# Side-chain replacements in an antibody Fv against ribosomal protein uL29

The target is large ribosomal subunit protein uL29 from Chloroflexota: MRVHDVRELNDDQLREELTKAYREYQNLRFRMTTNQLPDTNQPKLVRKSIARLKTIMRERGLDQ

The starting Fv, with its heavy chain (HC) and light chain (LC) each numbered sequentially: VH: EVQLVQSGAEVKKPGASVKVSCKASGYTSFPAYTHWVRQAPGQGLEWIGGIVRLRNRTIYRRKFQGRVTMTADTSTSTVYMELSSLRSEDTAVYYCARSYFGPVAYWGQGTLVTVSS VL: DVQVTQSPSSLSASVGDRVTITCRSSQSIDPDDDDNSLSWYLHKPGKAPQLLIYEISTRQSGVPDRFSGSGSGTDFTLTISSLQPEDFATYYCMQDYSSRLTFGQGTKVEIK

Predicted starting complex, target first:
């Protein structure tokens, strides 16, 4: 997700998206280690999205 | 792998509307953006607009503003594009394309829409 | 409004040739800008477009090493180091600016 998309999320949506992104990252990491992930760039892209979500959460004082 | 499956070919008369669907399979997560791109015969790729899955936020190319509507059904991982007031120049193959966590990398098979009198 | 222009519009080449396609944007692209990026696509009749390169130079997974992207500012290049039979297609650059997509007009690569 891009920073401007993340900034449009309300606080509840931001928490939900972060939870989904962590779950997706764990799924991608598992699939990568079992050689079941065709697109090996995806874990890095998800980590980048997680970092953006966490940055906006910190700005809003939502450190969960 | 993520696969996008679009609805079947359509034949329409001028002045009608068409609604094309795009459903994701493979992943359960709904993508951040779904874009619609068309290619008319002998022409290049043309962006129509896109929709963010949350809040049904849409961005339309100015050329299509007022004639296009994009909606999303998150429960079925399906996005719809409706184009109204069809003309013969709207005859094209319509593609949906999605970004998940990165670039626009996932494309549907295309839907041929033919507008003829 | 972003405008994107490709060169050439078409070219003829043989298997094994080095092919270079250029793309010029009306707007400078910062590689660190999240909201402004340049990608390259391959498109064959009857098939969906295929992503080759994103963020100027990052190769999509599964895309052969003979494809590379480069450039800065307003000028960008797709290079095919040794053309293969499956590479005869139309190539598009695409600029994504704040989720608005602009395609170049395309470059058709044909068998000589």
């Amino acid at each position: 997700m891009r920073v401007h998309d993340v900034r449009e999320l309300n606080d509840d949506q931001l928490r939900e998206e972060l939870t989904k992104a962590y779950r997706e990252y764990q799924n991608l990491r598992f699939r990568m280690t079992t050689n079941q992930l065709p697109d090996t760039n995806q874990p890095k892209l998800v980590r980048k999205s997680i970092a953006r979500l966490k940055t906006i959460m910190r700005e809003r004082g939502l450190d969960q | 792998e993520v696969q996008l499956v679009q609805s079947g070919a359509e034949v329409k008369k001028p002045g009608a509307s068409v609604k094309v669907s795009c459903k994701a399979s493979g992943y359960t997560s709904f993508p951040a953006y779904t874009h619609w791109v068309r290619q008319a015969p002998g022409q290049g790729l043309e962006w129509i607009g896109g929709i963010v899955r949350l809040r049904n936020r849409t961005i339309y190319r100015r050329k299509f503003q007022g004639r296009v509507t994009m909606t999303a059904d998150t429960s079925t991982s399906t996005v719809y594009m409706e184009l109204s007031s069809l003309r013969s120049e709207d005859t094209a193959v319509y593609y949906c394309a999605r970004s998940y966590f990165g670039p626009v990398a996932y494309w549907g098979q295309g839907t041929l829409v033919t507008v003829s009198s | 409004d972003v405008q994107v222009t490709q060169s050439p519009s078409s070219l003829s080449a043989s298997v094994g040739d080095r092919v270079t396609i250029t793309c010029r944007s009306s707007q400078s692209i910062d590689p660190d800008d999240d909201d402004n990026s340049l990608s390259w696509y391959l498109h064959k009749p009857g098939k969906a477009p295929q992503l080759l390169i994103y963020e100027i130079s990052t190769r999509q997974s599964g895309v052969p090493d003979r494809f590379s992207g480069s450039g800065s500012g307003t000028d960008f290049t797709l290079t095919i180091s040794s053309l293969q039979p499956e590479d005869f297609a139309t190539y598009y650059c695409m600029q994504d600016y704040s989720s608005r997509l602009t395609f170049g007009q395309g470059t058709k690569v044909e068998i000589k």

All structures and binding changes here come from computational prediction, not from laboratory measurement.

## HC R57H

Does HC R57H help or hurt? Neither, by prediction, so the starting design remains the template, the best design so far. In CDR-H2, Arg57 forms a salt bridge with target Glu8, while the shorter histidine finds no lasting partner. That bridge appears dispensable.

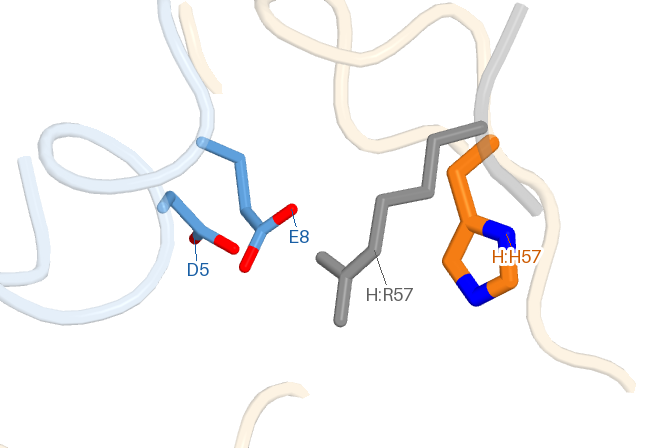
HC R57H near target Asp5 and Glu8, with the old side chain gray, the new one orange and target residues blue. Only one of the repeated predictions is pictured each time, with dashes for its possible hydrogen bonds; a bond that most other predictions lack is treated as absent in the text.

## LC D96S

Would LC D96S be a step backward? No, the prediction is more like standing still, and the template stays. This CDR-L3 position trades a salt bridge with target Arg2 for a hydrogen bond to the same residue, so a neutral polar partner may suffice.

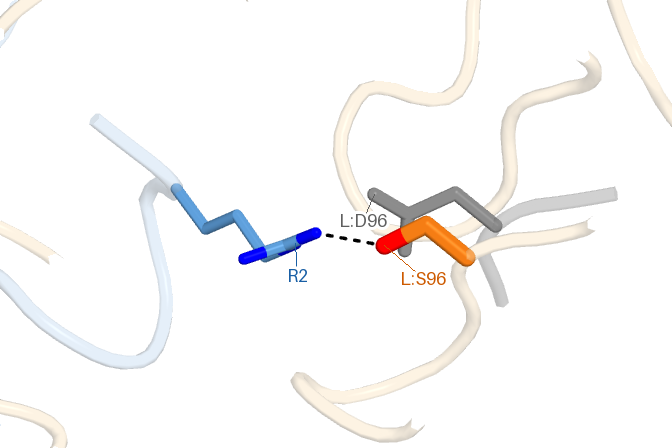
LC D96S beside target Arg2.

## LC T58Q

Does LC T58Q favour or disfavour binding? It is predicted to do neither, and threonine is kept. Thr58 in CDR-L2 only grazes target Asn41, and glutamine settles on nothing, so there seems little to lose.

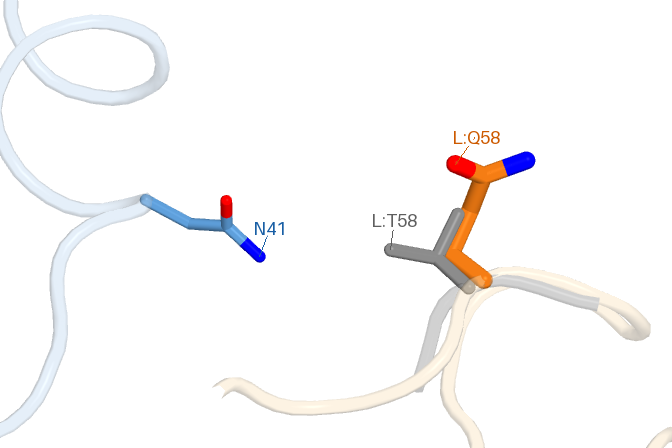
LC T58Q near target Asn41.

## HC P31I

Is binding impaired by HC P31I? Not at all; predicted binding is enhanced, and this variant becomes the template. Pro31 in CDR-H1 has no stable contact, whereas isoleucine nestles against target Met1, Asp5, Val6 and Leu9. Its branched hydrocarbon probably suits this largely nonpolar patch. Nearby, HC Tyr27 and Thr28 pick up contacts with target Lys20, although some hydrogen bonds elsewhere disappear.

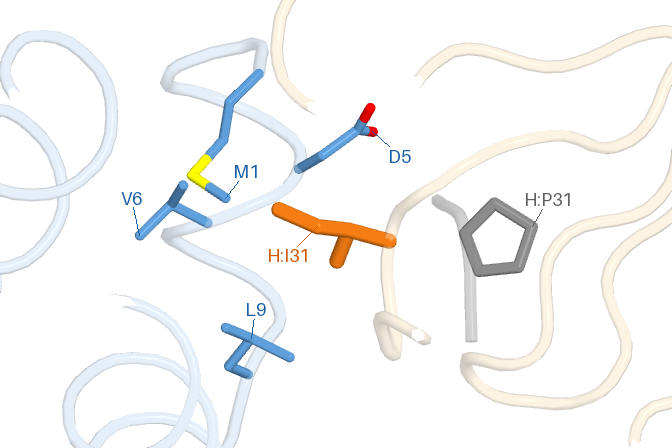
HC P31I with target Met1, Asp5, Val6 and Leu9, the old binder overlaid on the new pose.

## HC F30L

What is the expected outcome of HC F30L? Probably improved binding, so Leu30 joins the template. Like phenylalanine, leucine at this CDR-H1 position rests against target Leu9, Gln13 and Glu17 and bonds to Glu17 through its backbone, but it gives up Glu16. The smaller side chain may let the loop settle better, since HC Tyr33 regains its hydrogen bond to target Asp5.

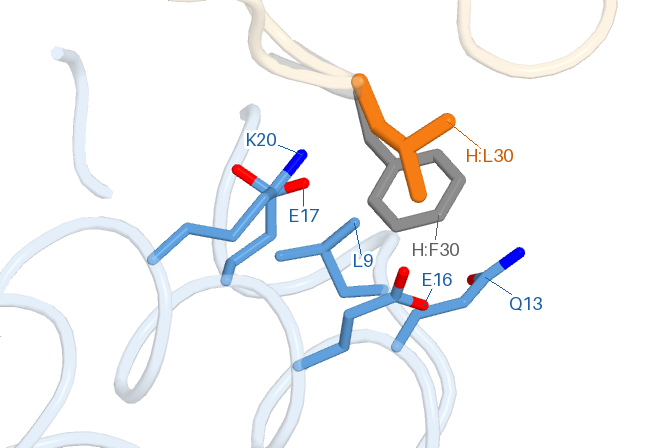
HC F30L among target Leu9, Gln13, Glu16, Glu17 and Lys20.

## HC L54F

How is binding affected by HC L54F? Negatively, in the prediction, so leucine stays. Phenylalanine keeps this CDR-H2 position against target Glu8 and Leu9 and adds Gln13. However, HC Tyr33 lets go of target Asp5, and HC Phe101 of target Met1. In this template, the cost may lie in those more distant losses.

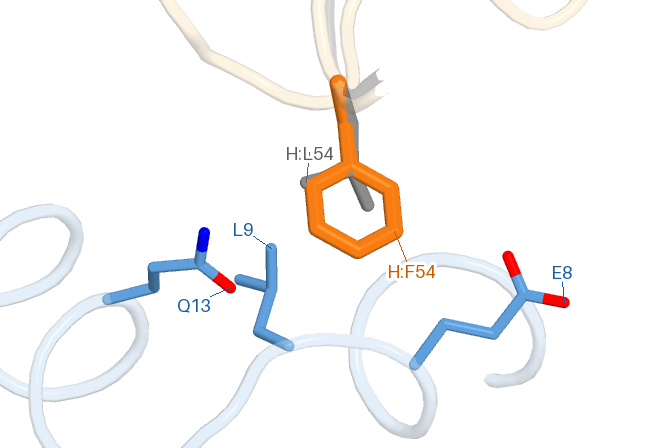
HC L54F against target Glu8, Leu9 and Gln13.

## HC Y27N

Does HC Y27N help or hurt? It hurts predicted binding and is set aside. Tyr27 in CDR-H1 lies against Lys20 and Glu24 on a target helix, and asparagine holds neither. A broad ring can cover the carbon stretches of those charged side chains, which a short amide probably cannot reach.

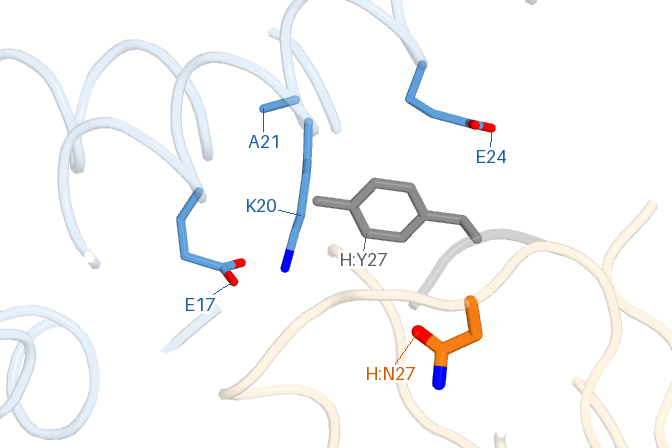
HC Y27N facing target Glu17, Lys20, Ala21 and Glu24.

## LC D34R

Would LC D34R be a step backward? Yes, modelled binding worsens, and aspartate stays. Asp34 in CDR-L1 forms a salt bridge with target Arg52 and a hydrogen bond to the backbone of target Val3. Arginine still touches Arg52 but loses both bonds and brings positive charge close to target Lys48 and Arg52, making repulsion a likely contributor.

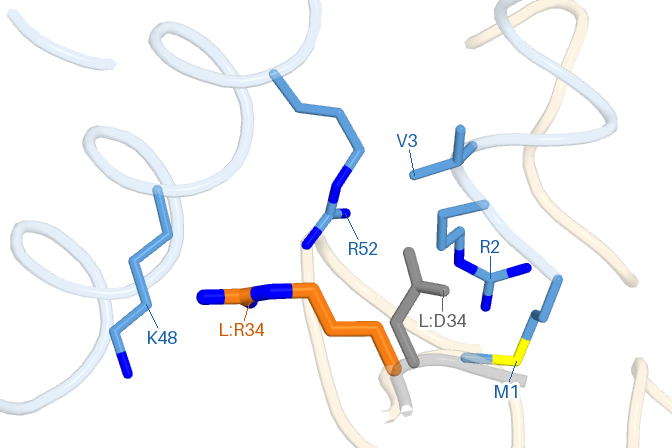
LC D34R near target Met1, Arg2, Val3, Lys48 and Arg52.

## LC S99H

Does LC S99H favour or disfavour binding? It favours binding in the model and enters the template. Ser99 in CDR-L3 hydrogen-bonds to target Arg2; histidine instead leans on Arg2 and Asp5 and hydrogen-bonds to Asp5, which HC Tyr33 releases. A polar ring may help by offering both surface and bonding. HC Phe101 also gains a backbone-to-backbone hydrogen bond with target Met1.

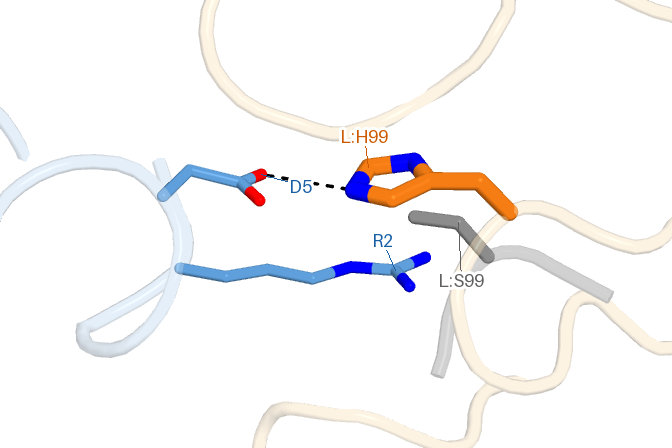
LC S99H beside target Arg2 and Asp5.

## LC D35E

Is binding impaired by LC D35E? No, it is predicted to be preserved, and the template is unchanged. Asp35 in CDR-L1 touches and hydrogen-bonds to target His4, while the longer glutamate forms a salt bridge with target Arg2 instead. The exchange looks roughly even.

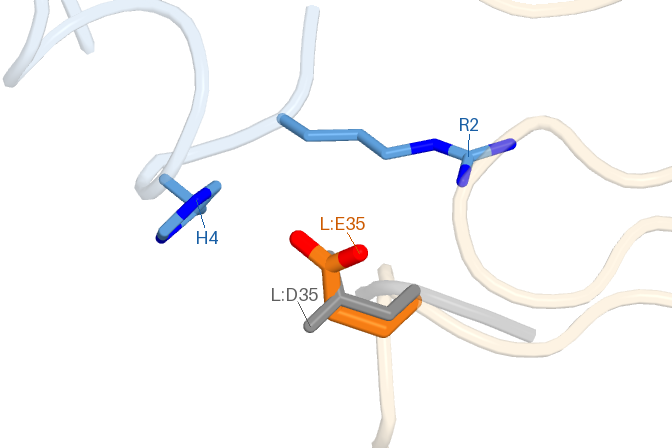
LC D35E with target Arg2 and His4.

## HC R55K

What is the expected outcome of HC R55K? Probably unchanged binding, so arginine remains. Lysine keeps the charge at this CDR-H2 position but drops the salt bridge with target Glu8. As at HC position 57, an individual bridge to Glu8 seems to matter little.

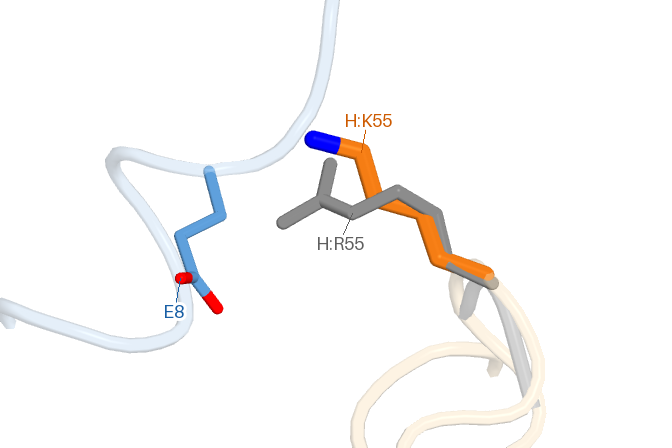
HC R55K near target Glu8.

## HC Y100N

How is binding affected by HC Y100N? Negatively, by prediction, and the template keeps tyrosine. Tyr100 in CDR-H3 hydrogen-bonds to target Glu24 and fits against Glu24, Gln42 and Val46. Asparagine sustains none of this, probably because it is too short to span these helical residues. HC Pro103 also slips off target Leu45.

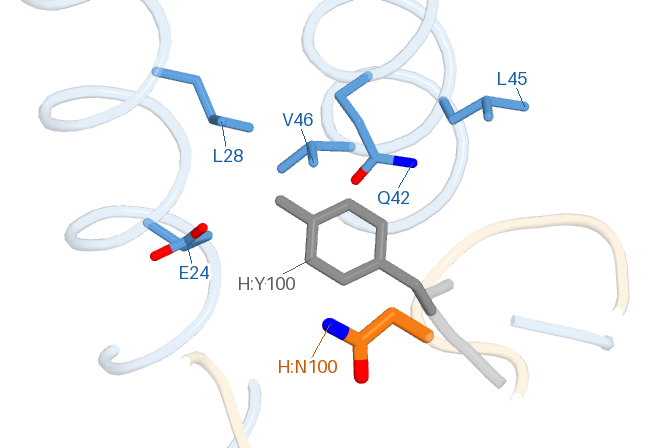
HC Y100N facing target Glu24, Leu28, Gln42, Leu45 and Val46.

## HC L54H + N56G + S99E

Does HC L54H + N56G + S99E help or hurt? It helps predicted binding, and all three replacements enter the template. In CDR-H2, His54 keeps leucine's packing against target Glu8 and Leu9 and adds a hydrogen bond to the Glu8 backbone, while position 56 has no persistent contact before or after. In CDR-H3, Glu99 replaces an unengaged serine and forms a salt bridge with target Arg2. Either new bond could contribute, but no replacement can be credited alone.

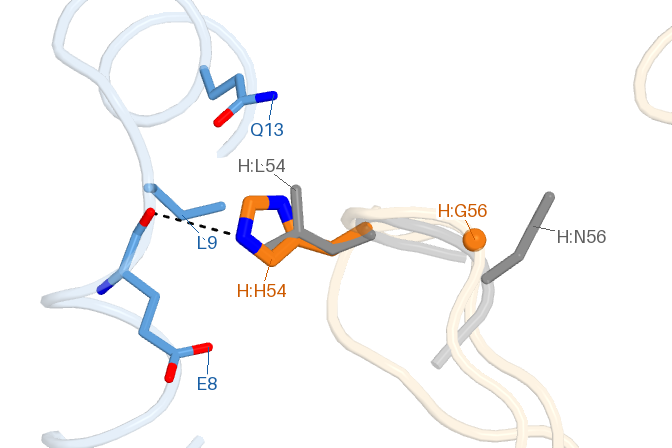
HC L54H + N56G near target Glu8, Leu9 and Gln13.

## HC Y100R

Would HC Y100R be a step backward? Yes, computed binding worsens, so tyrosine stays. Arginine forms a salt bridge with target Glu24 and keeps a hydrogen bond to Gln42, but loses the ring's packing against Gln42, Leu45 and Val46. Together with Y100N, this suggests that polar groups alone cannot stand in for the aromatic surface.

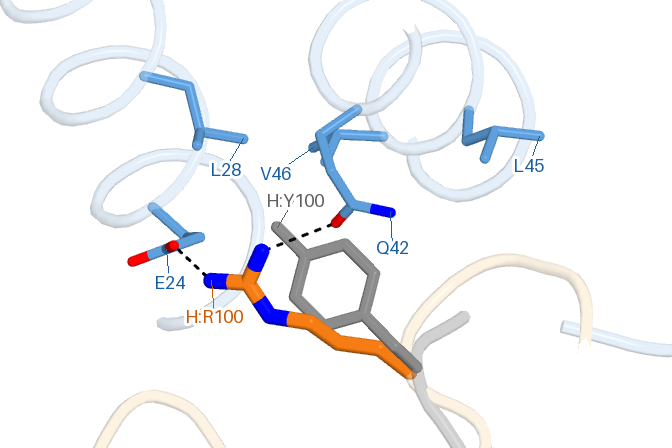
HC Y100R facing target Glu24, Leu28, Gln42, Leu45 and Val46.

## HC H54F

Does HC H54F favour or disfavour binding? It does neither in the model, and histidine is retained. Phenylalanine loses the hydrogen bond to the target Glu8 backbone, still covers Glu8 and Leu9, and adds Gln13, so that bond seems inessential. Phenylalanine makes the same contacts in L54F, where it fares worse than leucine, but both the comparison residue and the surrounding template now differ.

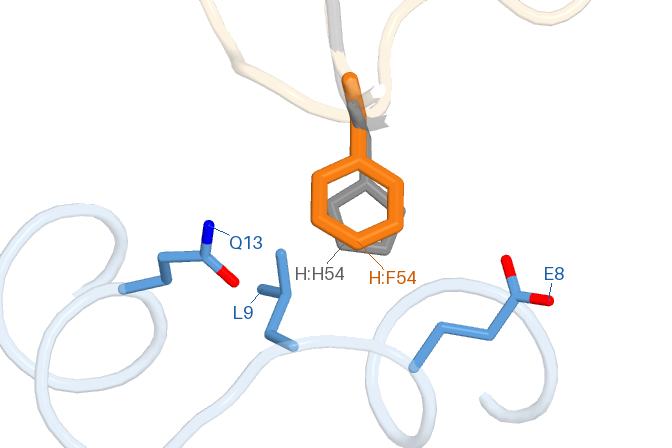
HC H54F against target Glu8, Leu9 and Gln13.

## HC L30Q

Is binding impaired by HC L30Q? No, predicted binding is preserved, and leucine stays. Glutamine gives up packing against target Glu17 but hydrogen-bonds to Gln13 and Glu16, which may compensate. The binder's backbone bond to Glu17 persists with phenylalanine, leucine and glutamine alike.

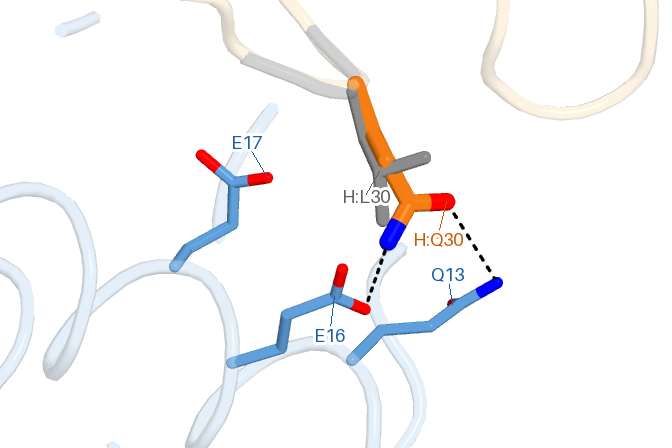
HC L30Q beside target Gln13, Glu16 and Glu17.

## LC Q60T

What is the expected outcome of LC Q60T? Probably unchanged binding, leaving the template as it is. Gln60 in CDR-L2 only brushes target Asn41 here, and threonine has no regular partner, consistent with a peripheral position.

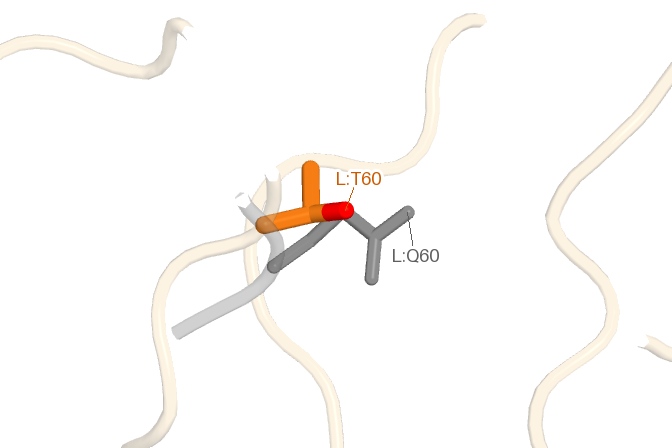
LC Q60T, with no target residue close enough to show.

## HC G102F + LC Q60A + LC H99K

How is binding affected by HC G102F + LC Q60A + LC H99K? Very negatively, by prediction, and none is carried forward. HC Gly102 in CDR-H3 hardly meets target Met1, whereas phenylalanine presses against target Gln42 and Leu45. Meanwhile, HC Tyr100 loses its hydrogen bonds to target Glu24 and Gln42, perhaps crowded by the new ring.

LC Lys99 forfeits histidine's hydrogen bonds to target Arg2 and Asp5, and LC Ala60 loses a faint contact with target Asn41. The damage cannot be assigned to any one replacement.

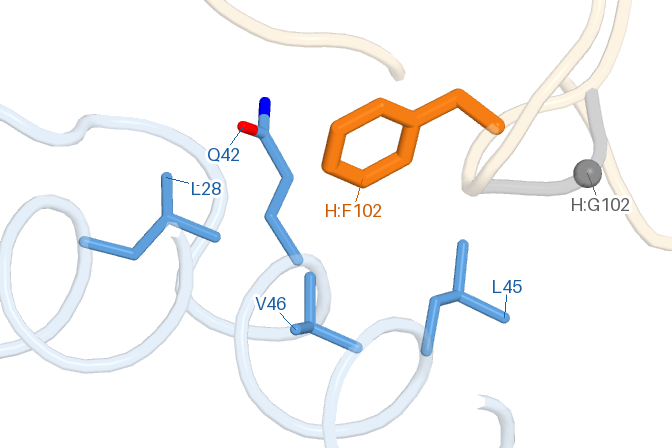
HC G102F with target Leu28, Gln42, Leu45 and Val46, the old binder overlaid on the new pose.

## The design and its target

The best design overall carries HC F30L + P31I + L54H + N56G + S99E and LC S99H. It is predicted to bind far better than the starting design, with a confidently modelled interface.

Its sequence: VH: EVQLVQSGAEVKKPGASVKVSCKASGYTSLIAYTHWVRQAPGQGLEWIGGIVRHRGRTIYRRKFQGRVTMTADTSTSTVYMELSSLRSEDTAVYYCAREYFGPVAYWGQGTLVTVSS VL: DVQVTQSPSSLSASVGDRVTITCRSSQSIDPDDDDNSLSWYLHKPGKAPQLLIYEISTRQSGVPDRFSGSGSGTDFTLTISSLQPEDFATYYCMQDYSHRLTFGQGTKVEIK

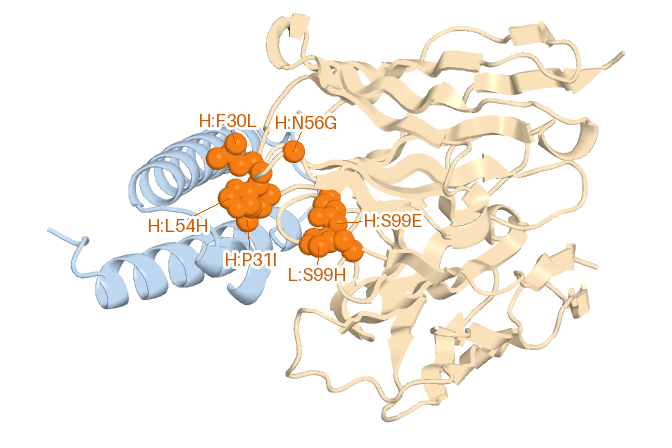
The whole final complex, with the target pale blue, the binder pale orange and side chains that differ from the start as orange spheres.

The predictions favour a heavy chain that supplies packing surface: a branched nonpolar residue at HC 31 for target Met1, Val6 and Leu9, and tyrosines at HC 27 and 100 around target Glu24. HC Phe101 also packs broadly, though no variant tests it. At HC 30, leucine does better than phenylalanine, and glutamine about matches leucine.

Around this core, they favour an acid at LC 34 facing target Arg52 and histidine at LC 99 for target Arg2 and Asp5. HC His54, Gly56 and Glu99 are favoured as a set. HC 55 and 57 and LC 35, 58, 60 and 96 tolerate the single replacements tried.

The predictions argue against removing the rings at HC 27 or 100, placing positive charge near target Lys48 and Arg52, or combining a bulky HC 102 with LC Ala60 and Lys99. Phenylalanine at HC 54 offers no predicted advantage, even though it touches more of the target.